# Side-chain changes in a minibinder against a CdiI immunity protein

The target is a CdiI immunity protein domain-containing protein from Mycobacteriaceae.

Target sequence: MTGIDIDASEALTLYLKHYPGKNDTEFDAFYGTQSAQAARALVRELLDEAMSLRPDWSHMTLNDAGDFVEAEMHARHPELSPKALECIGNYYTYLMR

Starting binder sequence: SMTPLEIEDEYERQLEIHSRRFHADIEALEAAGADPEEIKRRHDEFYDFLAELRAEFLRALAQ

Predicted structure:
Amino acid sequence: MTGIDIDASEALTLYLKHYPGKNDTEFDAFYGTQSAQAARALVRELLDEAMSLRPDWSHMTLNDAGDFVEAEMHARHPELSPKALECIGNYYTYLMR
Amino acid sequence: SMTPLEIEDEYERQLEIHSRRFHADIEALEAAGADPEEIKRRHDEFYDFLAELRAEFLRALAQ
């Protein structure tokens, strides 16, 4: 449990449940005060990694770019569930529209 | 000084503001029939801006 037992897929899916709306209250309640900080840091690191990617827009639509981000994040983090990857892709495509 | 949560909230708020502005700018350029190369350059500039915003965010977290 202590800081290392956080499931990235669960944290991403819960953090982004209502995206672009926030889900901070439910997220904090699920993890509790001690674990919520670590869970949020893990989510932030993964989302920041996804936002650092640079799809080749000369050959991609926005949807293609979202698919690229999902595929690249999956290759880097094979443990991420399909639902978590979908959440990352939606996060990316919303911000990049 | 801001807590880590406040720093993250500010970063996400800045992302949302600049994303909304960027999308509006691209829509206007497309409606005006702007050259595809100008539109691509504006995408590249936005990516560069996002990289700078992320760097500022990471520096703030490191304090």

All structures and shifts in binding described here are computed predictions, with no measurement to confirm them.

## D48A

What does D48A, in the binder's second helix, do to the starting sequence?

Computed binding stays about the same, so the start remains the parent sequence. Alanine gives up a salt bridge with target R54, which suggests that this ion pair contributes little.

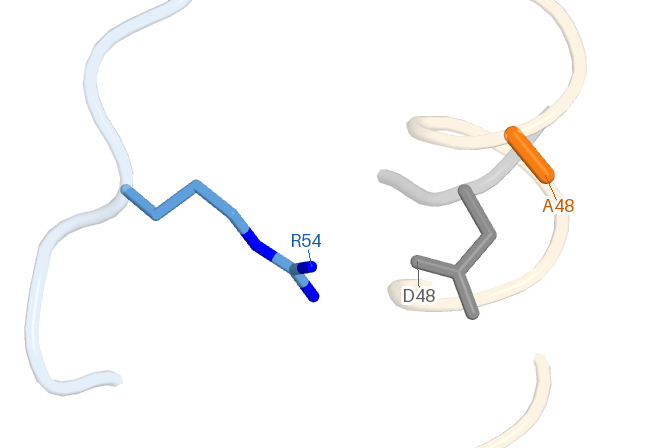
D48A is shown near target R54, with the old side chain gray, the new one orange and the target blue. The close-ups each come from a single predicted structure, whose polar contacts are dashed; the text follows the consensus of the predictions, so the two can differ.

## D48E

How does D48E, which keeps the negative charge, compare?

Predicted binding is again level, and the change is dropped. The longer glutamate also loses the bridge to target R54 and finds no lasting partner.

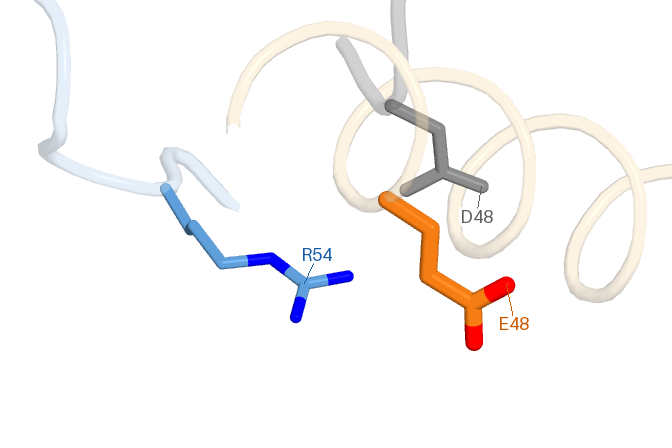
D48E is shown near target R54.

## E8D and H23D

What happens when the first helix takes E8D and H23D together?

Computed binding goes down, and the parent sequence stays. Binder E8 had rested against target R40, and H23 against target M96 and R97, with a hydrogen bond to the latter's backbone. Short aspartates may not reach these partners, but the mutant cannot be placed reliably, and neither change can be singled out.

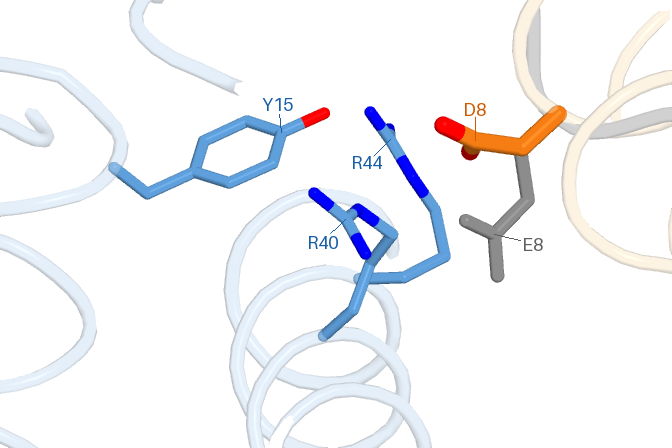
E8D is overlaid on the parent's pose, beside target Y15, R40 and R44.

## E12Y

How does the first helix respond to E12Y?

This change is predicted to diminish binding and is discarded. Glutamate had formed salt bridges with target K22 and R44, which neutral tyrosine cannot do. That is a plausible cause, although the mutant's pose is uncertain.

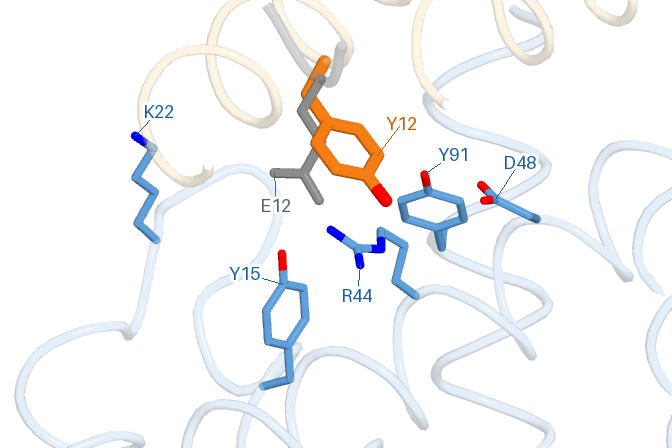
E12Y appears with target Y15, K22, R44, D48 and Y91.

## L5F and E8K

What follows from L5F and E8K, near the binder's amino terminus?

Computed binding falls, so neither is kept. Both original residues lie against target R40. Lysine might be repelled there, or phenylalanine might crowd it, but no dependable pose shows which.

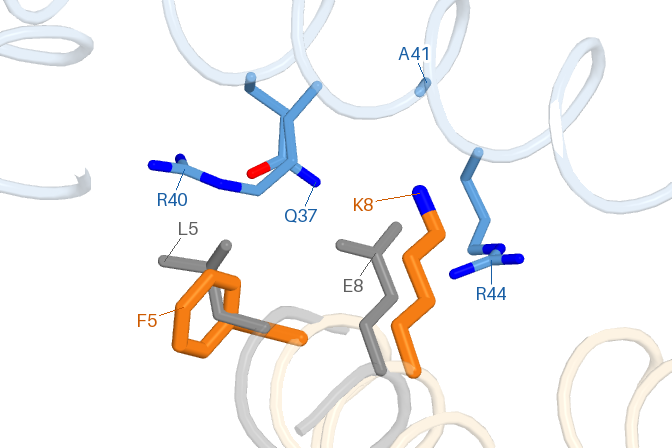
L5F and E8K appear with target Q37, R40, A41 and R44.

## Y11N and H23E

How do Y11N and H23E fare together in the first helix?

The pair is predicted to diminish binding and is set aside. It removes the tyrosine that leans on target R44 and hydrogen-bonds to target D48, along with the histidine beside target M96 and R97. Either loss could matter, and the new contacts cannot be modelled with confidence.

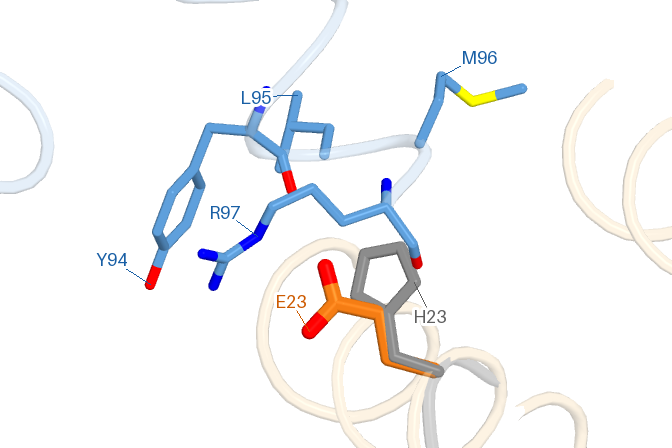
H23E is overlaid on the parent's pose, beside target Y94, L95, M96 and R97.

## Y47W

What does the larger ring of Y47W do in the second helix?

Computed binding holds steady, and tyrosine stays. Tryptophan keeps contact with target R54 and W57 and adds P55, but loses M96 and the hydrogen bonds to target W57 and Y92. The gains and losses may cancel.

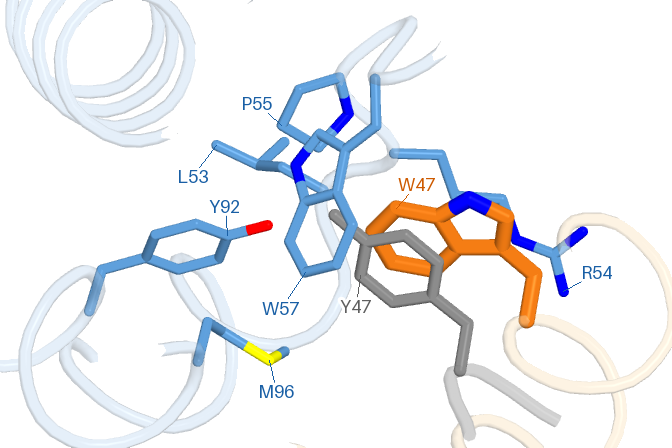
Y47W is drawn among target L53, R54, P55, W57, Y92 and M96.

## E30K and H43N

What comes of pairing E30K in the first helix with H43N in the second?

Computed binding goes up sharply, and this mutant becomes the parent sequence. Position 30, previously without a steady partner, now grazes target S58. Where histidine pressed on target W57, asparagine brushes P55, D56 and W57, and binder Y47 gains a hydrogen bond to the backbone of target P55. A smaller residue may accommodate this target loop better, though the effects of the two changes cannot be separated.

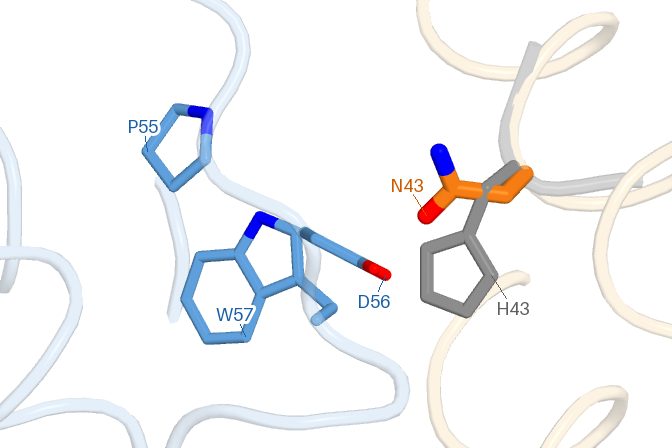
H43N is shown by target P55, D56 and W57, with the old binder overlaid on the new pose.

## E12D and R54E

How does this parent sequence respond to E12D and R54E, one in each helix?

Predicted binding hardly moves, and neither is retained. Binder D12 still meets target L95 but loses the bridge to K22, while binder E54 puts a negative charge near target D48. New hydrogen bonds from binder N43 to the backbone of target P55 and W57 may compensate.

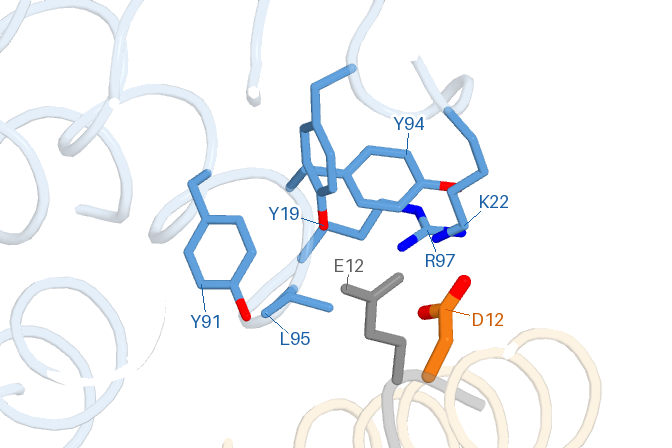
E12D is drawn with target Y19, K22, Y91, Y94, L95 and R97.

## L61R

What is the effect of L61R, near the end of the second helix?

It is predicted to diminish binding, so leucine stays. Leucine only skims target R44, whereas arginine lies against it. Repulsion between the two positive charges is the likely cost.

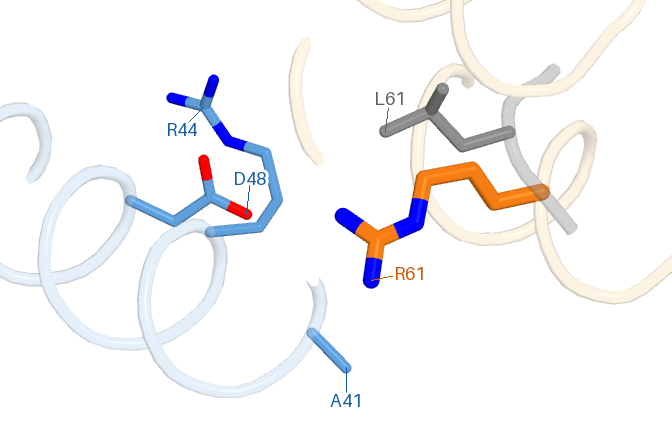
L61R appears beside target A41, R44 and D48.

## L58E

What about L58E, one helical turn earlier?

Computed binding goes down, and the change is dropped. A light leucine contact with target D48 becomes a close approach of two carboxylates, which probably repel each other.

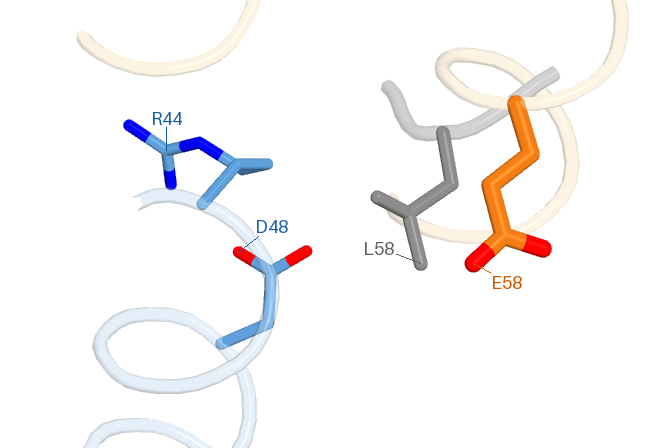
L58E appears beside target R44 and D48.

## L15F and R20E

Where do the first-helix changes L15F and R20E lead?

Computed binding drops steeply, leaving the parent sequence in place. Binder L15 had touched target M51 and L95, while phenylalanine keeps only M51. R20E removes a positive charge near target R97 but forms no stable contact. Poorer nonpolar packing may contribute, though this mutant does not isolate either change.

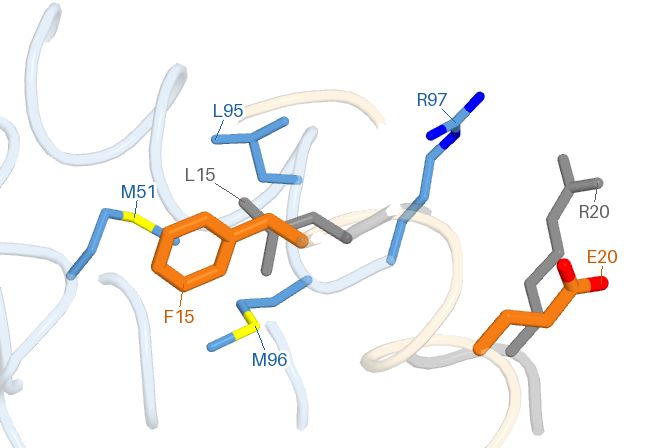
L15F and R20E are shown with target M51, L95, M96 and R97.

## R54E and L58P

What happens when the second helix carries both R54E and L58P?

They are predicted to diminish binding and are not kept. Binder position 54 loses its contacts with target M51 and S52 and brings like charge near target D48, which proline 58 no longer reaches. Since R54E was tolerated alongside E12D, proline's tendency to disrupt helices is a reasonable but unproven explanation.

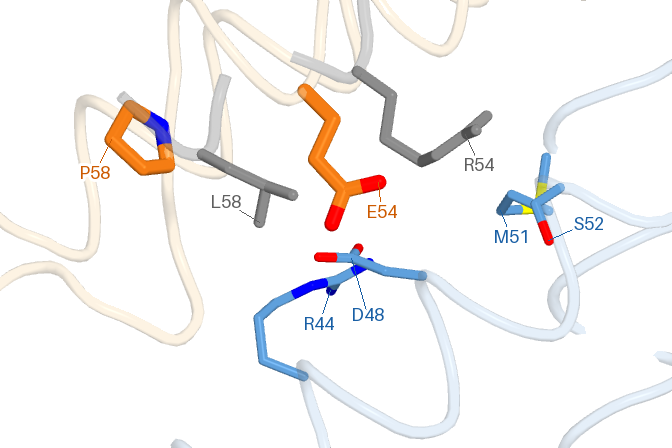
R54E and L58P are shown with target R44, D48, M51 and S52.

## E16V

How does E16V, a swap from acidic to nonpolar in the first helix, turn out?

It is predicted to boost binding and joins the parent sequence. A salt bridge with target R97 gives way to packing against L95 and R97, and binder E12 gains a hydrogen bond to target Y19. Covering nonpolar surface seems to be worth more here than the ion pair.

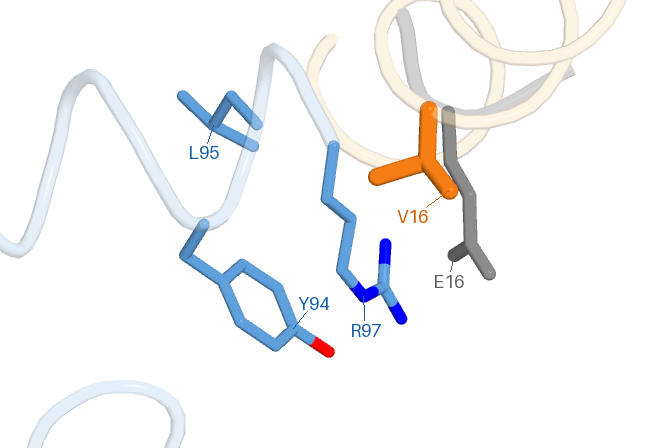
E16V is drawn next to target Y94, L95 and R97.

## S19L

What does S19L do, one turn further along?

Computed binding goes down, and serine stays. Leucine reaches target M51, L95 and M96, but cannot make serine's side-chain hydrogen bond to the L95 backbone. The pose shifts, suggesting that the extra bulk fits poorly.

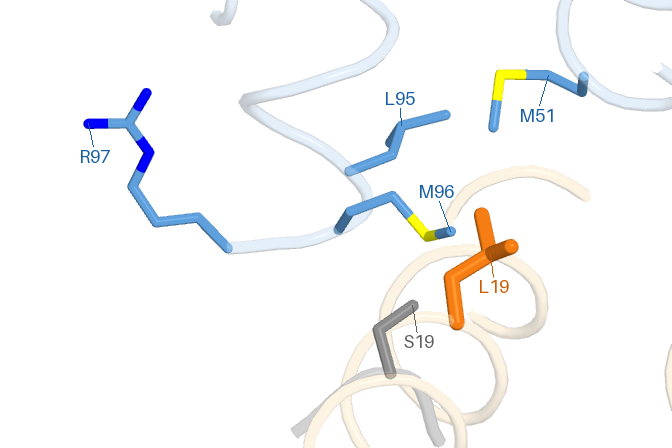
S19L is drawn next to target M51, L95, M96 and R97.

## A24G

Does A24G in the first helix make a difference?

Predicted binding is essentially unchanged, and alanine is retained. Neither residue makes sustained contact with the target.

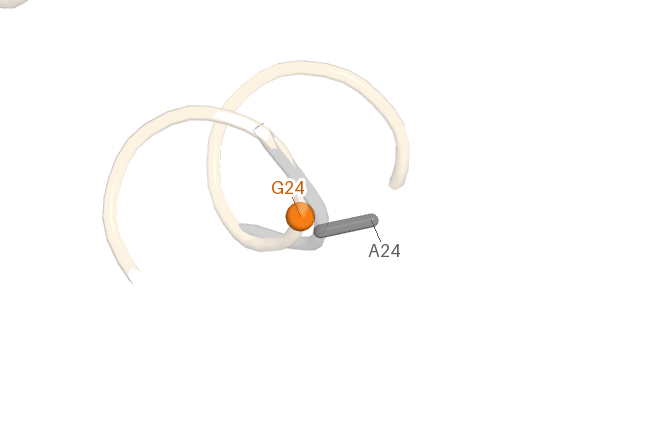
A24G is shown with no target residue close enough to draw.

## N43A

What results from trimming a second-helix side chain with N43A?

Computed binding goes up by a wide margin, making this mutant the parent sequence. Asparagine had brushed target P55 and W57, and alanine only grazes W57, so local contacts explain little. The binder shifts, however: its L5 and E8 now meet target R40, E8 through a salt bridge, while its E12 and L15 lose some contacts. The small side chain may permit a better overall seating.

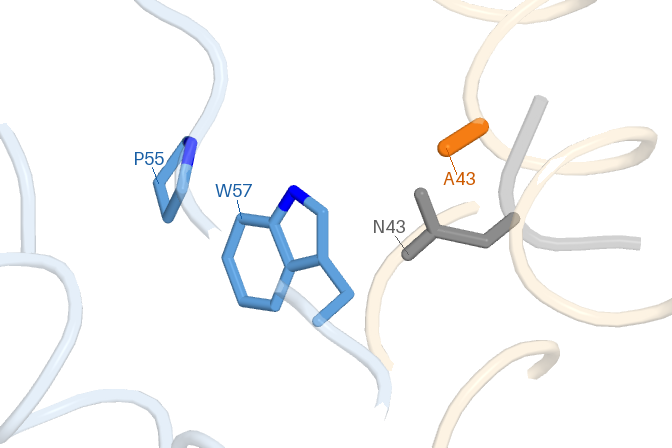
N43A appears with target P55 and W57.

## I26V

How does the first helix take the shortening of I26V?

Computed binding stays level, and isoleucine remains. Valine touches target W57 more lightly than isoleucine does, apparently at little cost.

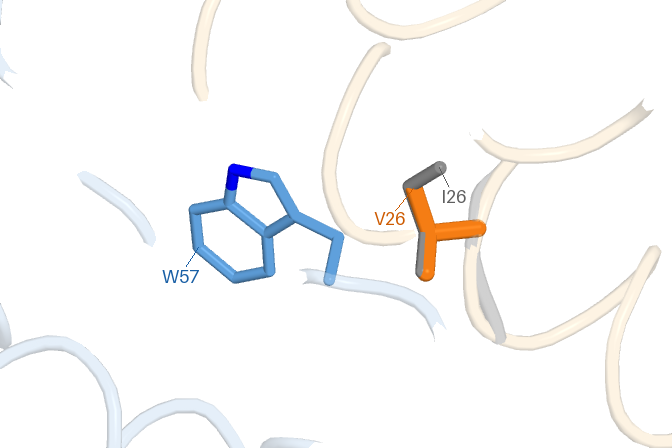
I26V appears with target W57.

## L15F

What does L15F do alone, on the current parent sequence?

It is predicted to diminish binding and is rejected. Phenylalanine keeps leucine's contact with target L95 and adds M51, but binder L50 loses its own contact with M51. As both mutants carrying this ring fare worse, leucine probably fits the space better.

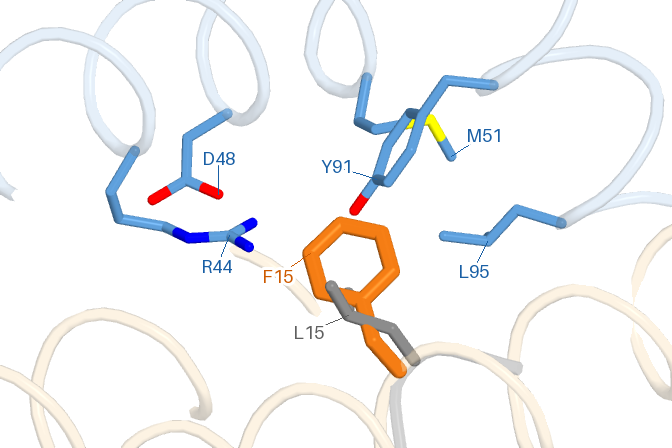
L15F is shown among target R44, D48, M51, Y91 and L95.

## E16V, E30K and H43A together

The best design overall differs from the start by these three changes and is predicted to bind far better, with a confidently modelled interface.

Final binder sequence: SMTPLEIEDEYERQLVIHSRRFHADIEALKAAGADPEEIKRRADEFYDFLAELRAEFLRALAQ

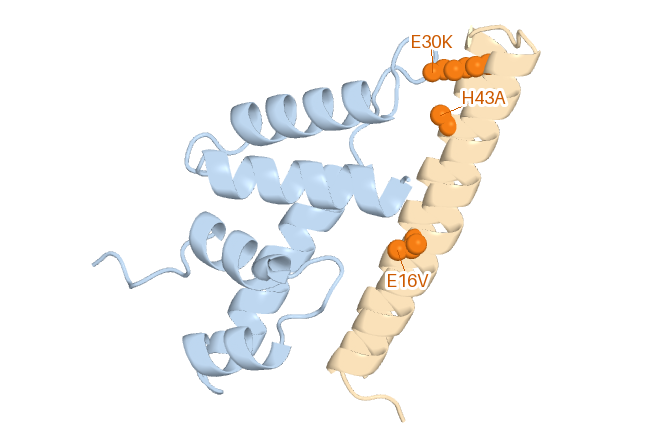
The whole complex shows the target in pale blue and the binder in pale orange, with E16V, E30K and H43A as orange spheres.

The predictions favor acidic binder residues at 8, 9 and 12, facing target K22, R40 and R44, with binder Y11 and R54 engaging target D48. Around target L95 and M96, they favor modest side chains: leucine at 15, valine at 16 and serine at 19, with H23 retained nearby. At the target loop around W57, they favor alanine at 43, while binder F22, I26, I39 and Y47 supply packing and K30 hydrogen-bonds to the target backbone.

They disfavor arginine at 61 beside target R44, glutamate at 58 beside target D48, and added bulk at 12, 15 or 19. Acids at 23 and proline at 58 are also suspect, though seen only in paired changes. Binder positions 24, 26 and 48 tolerate the substitutions tried.